# A helical minibinder on the strand and helix surfaces of a viral kinase

The target was a non-specific serine/threonine protein kinase from Marseilleviridae, or possibly one domain of it.

Target sequence: MQNFLVLSNISEIPLVQKAFDIQRKQLVVLKDANSREEEFYGKKLVHGNVLRRLDKCNNFSVFAFYETSLYGFVTTFGTCSQSFQKNVSLSLSRALRFIHSFGIVHCDVKPENVLLSFKGSIVLSDFGSSQSMPVKDPETTLAYCAPEILKGEELCEGIDWWALGCTLEFCENGYHVFLAATEEETLEKIQKRHKVAKLFSDNPKIRGEE

Starting binder, 75 residues: SEFERKIDPQDVRELLAKNQVLLKAYQADLKALLDEKEAKGGAPDPLDISIFMAETLIENAQDIIAISKSLLRRN

Here is the predicted structure of the unmutated complex.
């Protein structure tokens, strides 16, 4: 059994705990098993902008600890500088290109699932909704939901690029964009409001795929 | 808890001592940052991020100290 000092609960359902790992001498997160997340981490893929799993125990995984999320950062300090937004865009684009190259779609890209360290690392987290292509019935957050999901169309990696664009719009606009995105709207109004998401969704060159 | 049964008390004592030192250092850093922000008149600026970071490190050290002390009393 591993040597962990549990410090606090981050979430109760699923159980997510902040802890200190005595052996590694660092803060970690302990997270109850999720079948989609286990399928992802079982592939043993490693990238600097994808949350690293440090270890697997019988009933839980051990993840590296990150001090805040992009959501927590923006809601605490307001909108982000253009330099920081560029770093988020580049980091997440690298993460998405990486997982998509293995046929994996995240399906739940949003500011809460972008983690930030005090050392300046930016990582995509929470693969509990991830799927190998083809994507069916994605568990995505409404405010970050791509138009093709709402239309019932065939789904692929484009849903992650739409959600990245929405995430960057959140960084630029803060609370106001988030509130507007929770309103029930026609697809035309959603696409008009989410110009950056549409740009990433429609443009392989902006995604770095060309 | 089950995690506590496997922990060597010497490792916990070393962790406690380290975090007591870190706490003092982080508190000194926070004090300096707050003094600098007050000198600037308290307006929002990049120091707010540094203050948040120092406050977070203080909280983490305090939590580790509290849990370490509790564990050592039980063993």
């Amino acid at each position: 059994m591993q040597n962990f000092l549990v410090l606090s609960n981050i979430s109760e359902i699923p159980l997510v705990q902040k802890a200190f790992d005595i052996q590694r001498k660092q803060l970690v997160v302990l997270k109850d098993a999720n079948s989609r997340e286990e399928e992802f981490y079982g592939k043993k893929l490693v990238h600097g902008n994808v949350l690293r799993r440090l270890d697997k125990c019988n009933n839980f995984s051990v993840f590296a600890f990150y001090e805040t999320s992009l959501y927590g950062f923006v809601t605490t300090f307001g909108t982000c500088s253009q330099s920081f937004q560029k770093n988020v865009s580049l980091s997440l684009s690298r993460a998405l290109r990486f997982i998509h190259s293995f046929g994996i779609v995240h399906c739940d890209v949003k500011p809460e699932n972008v983690l930030l360290s005090f050392k300046g690392s930016i990582v995509l987290s929470d693969f509990g909704s991830s799927q190998s292509m083809p994507v069916k019935d994605p568990e995505t957050t409404l405010a970050y939901c791509a138009p093709e999901i709402l239309k019932g169309e065939e789904l692929c990696e484009g849903i992650d690029w739409w959600a990245l664009g929405c995430t960057l719009e959140f960084c630029e606009n803060g609370y106001h964009v988030f509130l507007a995105a929770t309103e029930e709207e026609t697809l035309e109004k959603i696409q008009k409001r989410h110009k950056v998401a549409k740009l990433f969704s429609d443009n392989p060159k902006i995604r770095g795929e060309e | 808890s089950e995690f506590e049964r496997k922990i060597d008390p010497q490792d916990v004592r070393e962790l406690l001592a380290k975090n007591q030192v870190l706490l003092k250092a982080y508190q000194a850093d926070l004090k300096a940052l707050l003094d600098e922000k007050e000198a600037k008149g308290g307006a929002p600026d990049p120091l707010d991020i540094s203050i948040f970071m120092a406050e977070t490190l203080i909280e983490n050290a305090q939590d580790i100290i509290a849990i370490s002390k509790s564990l050592l009393r039980r063993n």

The site combined a largely hydrophobic strand surface, including target L5, L7, F20 and L27, with an aromatic patch formed by target F73, F77 and F118. The binder's second helix spanned both, laying I49 and F52 on the aromatic patch and I64 and I67 on the strands. Between them, binder N60 hydrogen-bonded to target K18. The first helix and the N-terminal loop added contacts near target F20, I22 and the start of the target chain.

All structures and binding effects described here were predicted by computation, and none was measured at the bench. Each mutant was built from, and compared with, the working design, meaning the best one up to that point.

## Hydrophobic side chains on the two helices

The mutation L71->F, near the end of the binder's second helix, gave a far higher predicted affinity. Leucine had only grazed target L5, whereas phenylalanine rested against it. Binder V12 also gained contact with target L5, and binder I64 with target L27. The larger ring probably filled a gap over the strand and seated the helices better. F71 entered the working design.

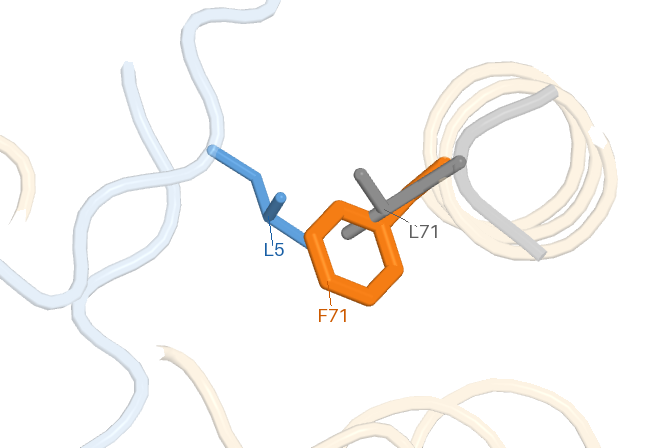
Binder L71->F beside target L5, with the old side chain in gray, the new one in orange and the target in blue. Throughout, dashed lines are the polar contacts of just the one model drawn; a bond that most other predictions lack is treated as absent in the text.

Earlier in that helix, F52->W left predicted affinity about the same. Tryptophan kept the contacts with target F77 and F118 and added T68 and F73. The patch evidently had room for a larger ring, but the extra contact brought no clear benefit, and F52 stayed.

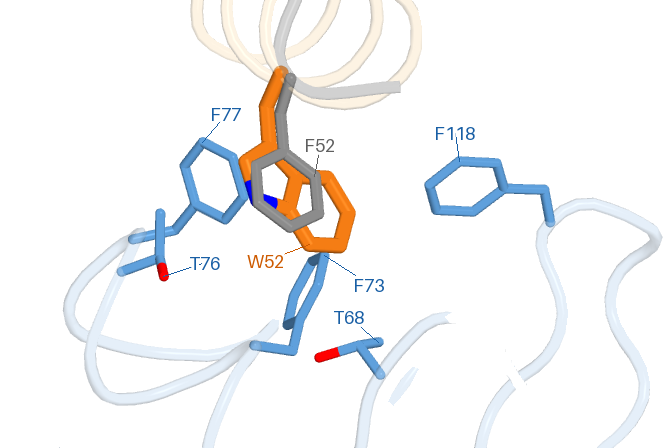
Binder F52->W among target T68, F73, T76, F77 and F118.

With L15->G in the first helix, predicted affinity was lower. Leucine had leaned on target F20, which glycine hardly reached, and binder I64 lost target L7. New contacts, including a salt bridge from binder E14 to target K25, did not compensate. Glycine likely cost both hydrophobic burial and helix stability.

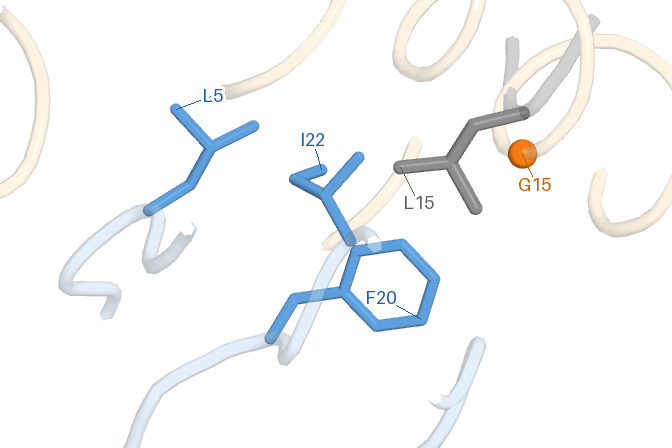
Binder L15->G with target L5, F20 and I22.

## The N-terminal loop and the middle of the interface

Pairing R5->T in the loop with N60->W in the second helix lowered predicted affinity. Binder position 5 only brushed target Q2 in either form. W60 kept target L27 and reached F65 and E67, but gave up the hydrogen bond to K18, while binder I64 lost L27. The polar bond may have been worth more than the added bulk, although neither mutation was tested alone.

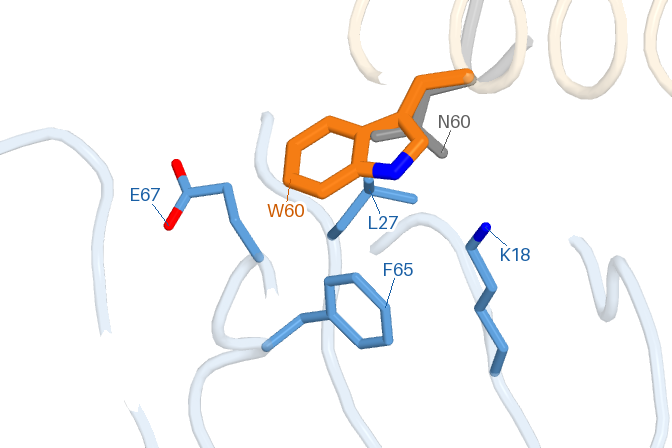
Binder N60->W with target K18, L27, F65 and E67.

The mutant carrying R5->D and L15->M had a lower predicted affinity. D5 made no lasting contact, while M15 retained target F20 and added I22. These contacts did not explain the decline.

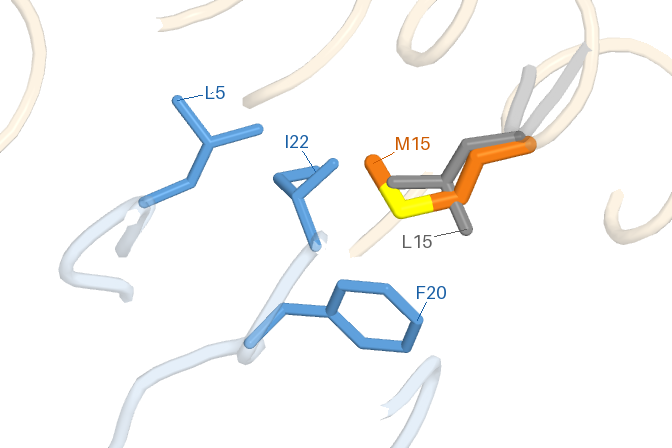
Binder L15->M near target L5, F20 and I22.

When R5->V was combined with F52->I, predicted affinity was far lower. The binder could no longer be placed reliably on the target, so its new contacts were unknown. F52 had lain against target F77 and F118, and a shorter, branched side chain may have been a poor substitute for its flat ring. The loop mutation could also have contributed.

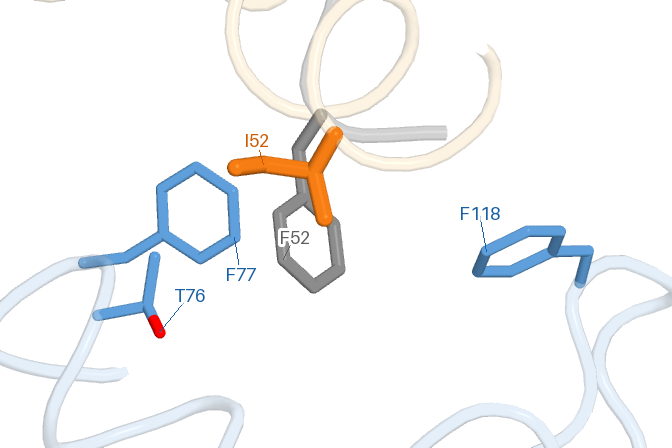
Binder F52->I with target T76, F77 and F118.

Together, I7->E in the loop and T56->Y in the second helix lowered predicted affinity sharply and left the binding geometry uncertain. I7 had nestled among target N3, L5 and I22, and T56 had met F118. A charge in mostly nonpolar surroundings, a bulky ring in a tight space, or both could have been responsible.

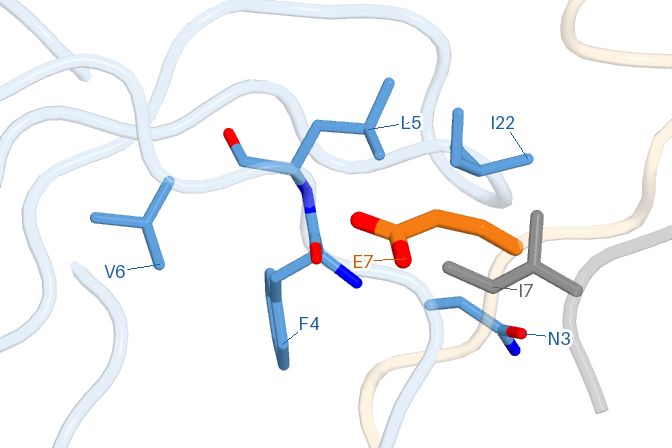
Binder I7->E, with the mutant laid onto the earlier design's pose, beside target N3, F4, L5, V6 and I22.

## Polar positions on the loop and second helix

The mutations R5->K and E55->R made little difference to predicted affinity. Lysine skimmed target Q2 as arginine had, and position 55 in the second helix had no stable partner with either charge. Both apparently lay outside the important contacts, and the working design was unchanged.

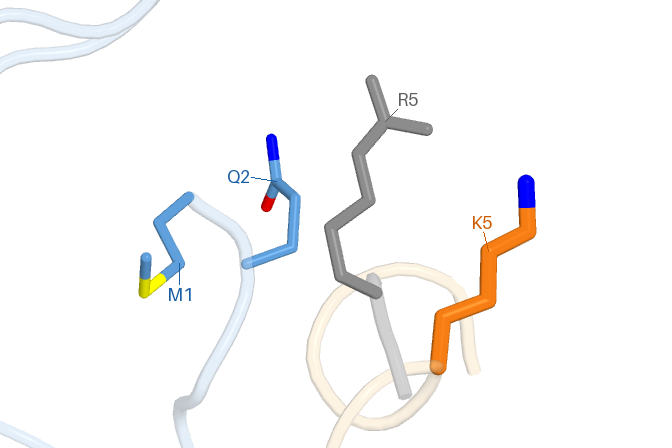
Binder R5->K near target M1 and Q2.

Combining R5->K with D63->Q raised predicted affinity. In the second helix, D63 had sat at the edge of contact with target L7 and K18, whereas Q63 hydrogen-bonded to K18. K5 had no steady partner, and binder I64 lost target L27. Glutamine's extra reach plausibly suited the target lysine better than a short acidic side chain did, though its effect was not isolated. Both mutations were carried forward.

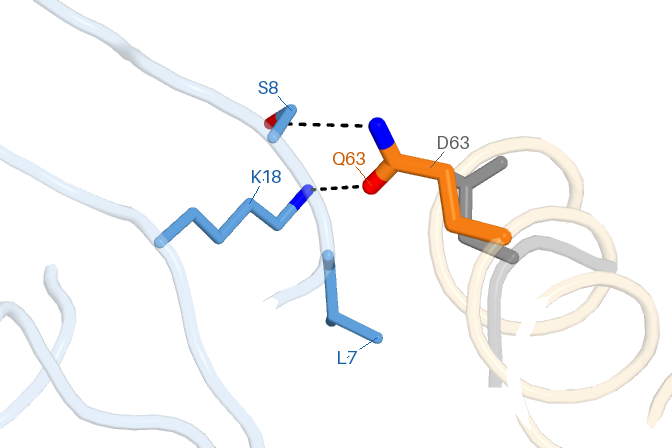
Binder D63->Q with target L7, S8 and K18.

## Nonpolar packing across the binding face

For V12->A in the first helix together with F52->V, predicted affinity was far lower, and no dependable bound arrangement emerged. V12 had covered target L5, and F52 had met T76, F77 and F118. Shrinking both probably removed hydrophobic contact from two regions at once.

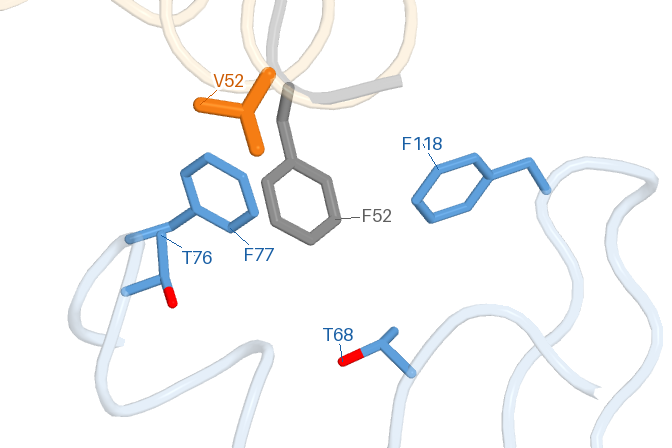
Binder F52->V among target T68, T76, F77 and F118.

The pair V12->L and I64->M caused a large drop in predicted affinity, with no trustworthy model of the complex. V12 had fitted against target L5, and I64 against L7 and F20. Both replacements were still hydrophobic, which suggested that shape mattered at one or both positions.

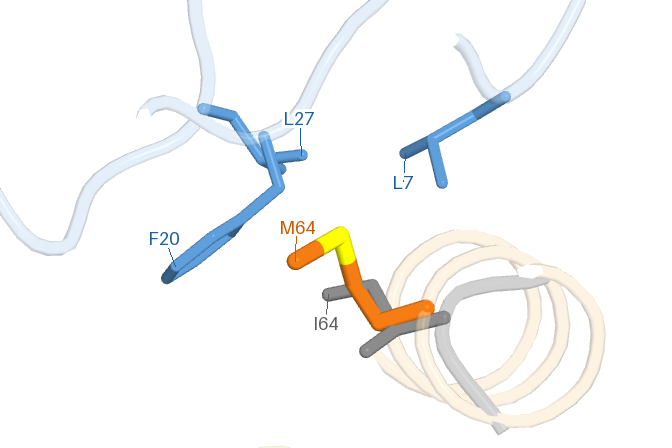
Binder I64->M, with the mutant superimposed on the earlier design's pose, beside target L7, F20 and L27.

## The start of the second helix

Two charge reversals, D45->K and D48->R, gave a higher predicted affinity. D45 had lacked a steady partner, and D48 had scarcely reached target F77. Both new side chains lay against that ring, and K45 also hydrogen-bonded to the backbone of target T79, although binder F52 lost T76. Long basic side chains can offer an aromatic ring both a nonpolar stem and a positive charge, which may explain the gain. The pair joined the working design.

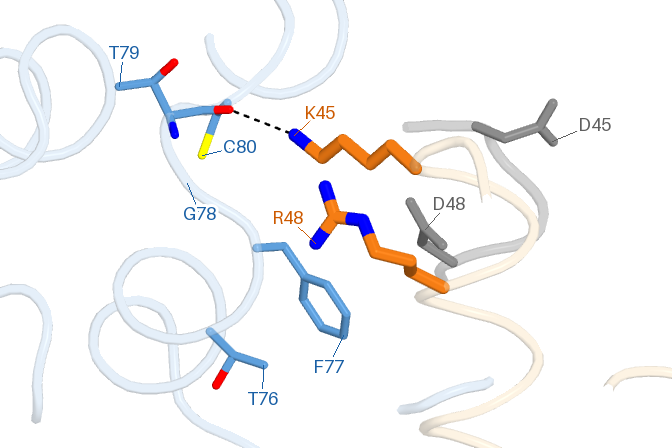
Binder D45->K and D48->R with target T76, F77, G78, T79 and C80.

## The chain ends and the helical faces

Introducing F3->V in the loop and L57->R in the second helix left predicted affinity essentially level. Valine lost the faint contacts of F3 with target M1, Q2 and N3, while R57 met target F118 more fully than leucine had. The effects were either small or offsetting, and neither mutation was kept.

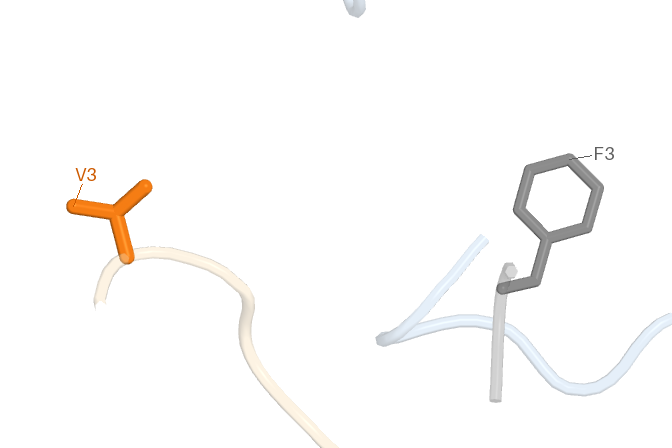
Binder F3->V, with the old binder laid onto the new pose and no target residue near enough to draw.

With F3->Y and the first-helix mutation D11->V, predicted affinity hardly moved. Y3 settled against target M1, while V11 loosened the contact that D11 had made with I22. This looked like an exchange of peripheral contacts, and it was not adopted.

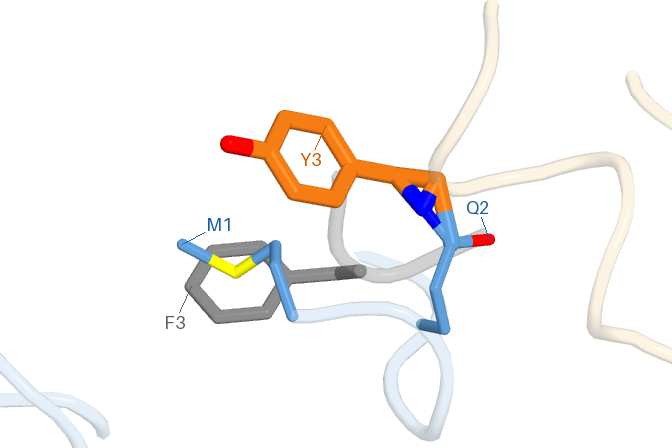
Binder F3->Y near target M1 and Q2, with the old binder laid onto the new pose.

The single mutation F71->W produced no appreciable change in predicted affinity. Tryptophan still covered target L5, but binder V12 lost its contact there. Phenylalanine seemed large enough, and it remained.

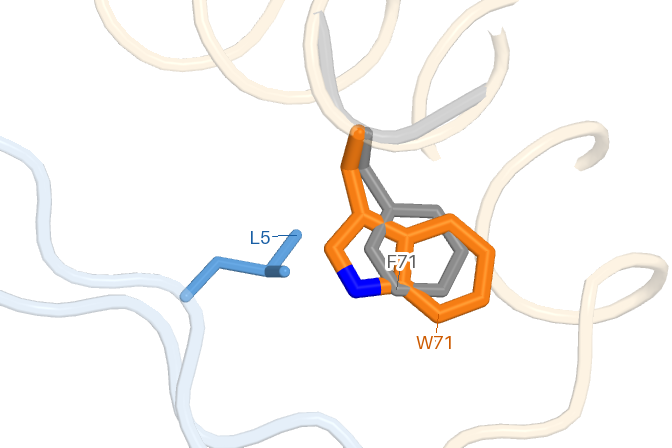
Binder F71->W beside target L5.

A mutant with F3->T and N60->W had a far lower predicted affinity. T3 made no sustained contact. W60 again traded the hydrogen bond to target K18 for contacts with F65 and E67, and binder Q63 lost target L7. Both mutants containing W60 had thus declined, consistent with a preference for a small polar residue there, although each also carried a loop mutation.

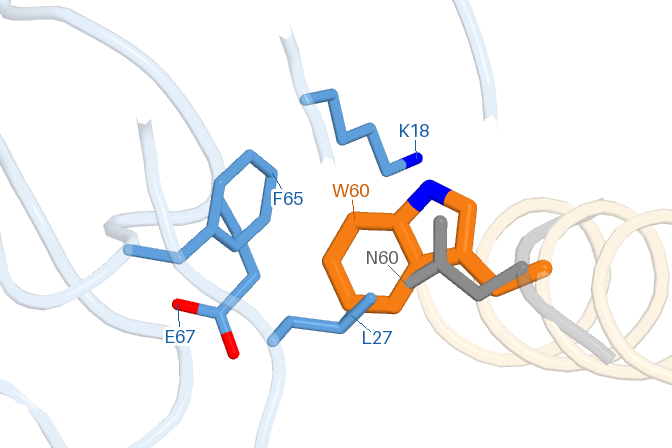
Binder N60->W among target K18, L27, F65 and E67.

When K6->G in the loop accompanied F52->W, predicted affinity was higher. K6 had lightly touched target Q2 and N3, and glycine grazed only N3. W52 retained target F77 and F118 and added T68. Since tryptophan alone had been neutral in an earlier background, the gain could have come from a more flexible loop, a better ring fit after the intervening mutations, or both. Both mutations were retained.

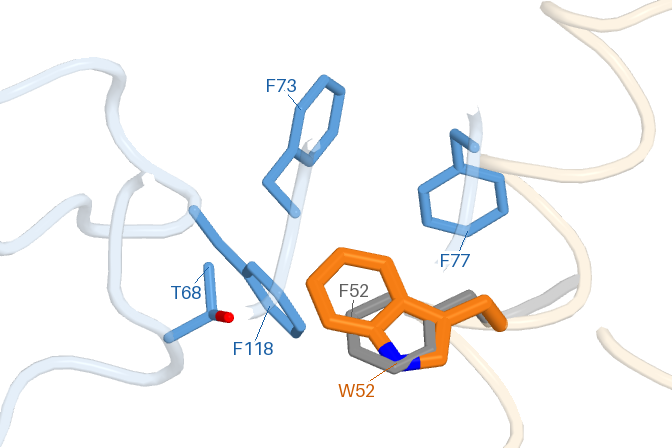
Binder F52->W with target T68, F73, F77 and F118.

## The whole interface

This last mutant was the best design overall, with a predicted affinity far higher than that of the start. It carried R5->K, K6->G, D45->K, D48->R, F52->W, D63->Q and L71->F.

Final sequence: SEFEKGIDPQDVRELLAKNQVLLKAYQADLKALLDEKEAKGGAPKPLRISIWMAETLIENAQQIIAISKSFLRRN

In its confidently modelled interface, binder F3 made backbone hydrogen bonds with target N3 and F4 and lay against F4, V6, L30 and F60. Binder K45 still engaged target F77 and T79, whereas R48 was no longer among the contacts.

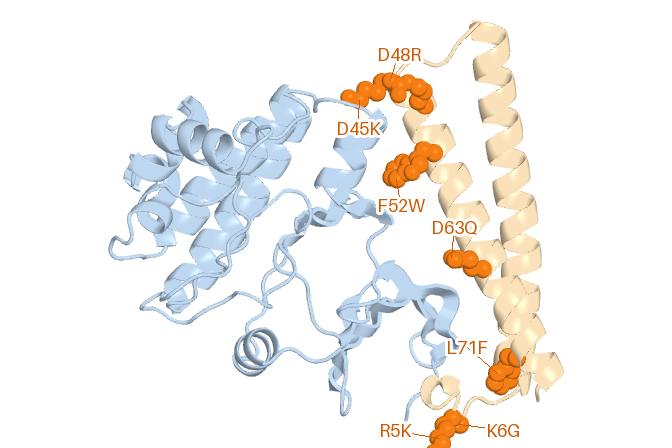
The final complex, with the target in pale blue, the binder in pale orange and the side chains that differ from the start as orange spheres.

Over the target's strands, the predictions favored a close hydrophobic fit: an aromatic ring at binder position 71 for target L5, with I7, V12, L15 and I64 preserved. At the aromatic patch they favored phenylalanine or tryptophan at binder position 52 and, as a pair, long basic side chains at 45 and 48. Between these regions, target K18 was best served by the amides of binder N60 and Q63.

The changes to avoid, on these predictions, were glycine at binder position 15, aliphatic replacements at 52 and tryptophan at 60. Methionine at 15, a charge at 7 with bulk at 56, and reshaping 12 and 64 together were also disfavored. Apart from glycine at 15, these warnings all rested on double mutants, so the cost of each individual mutation remained uncertain.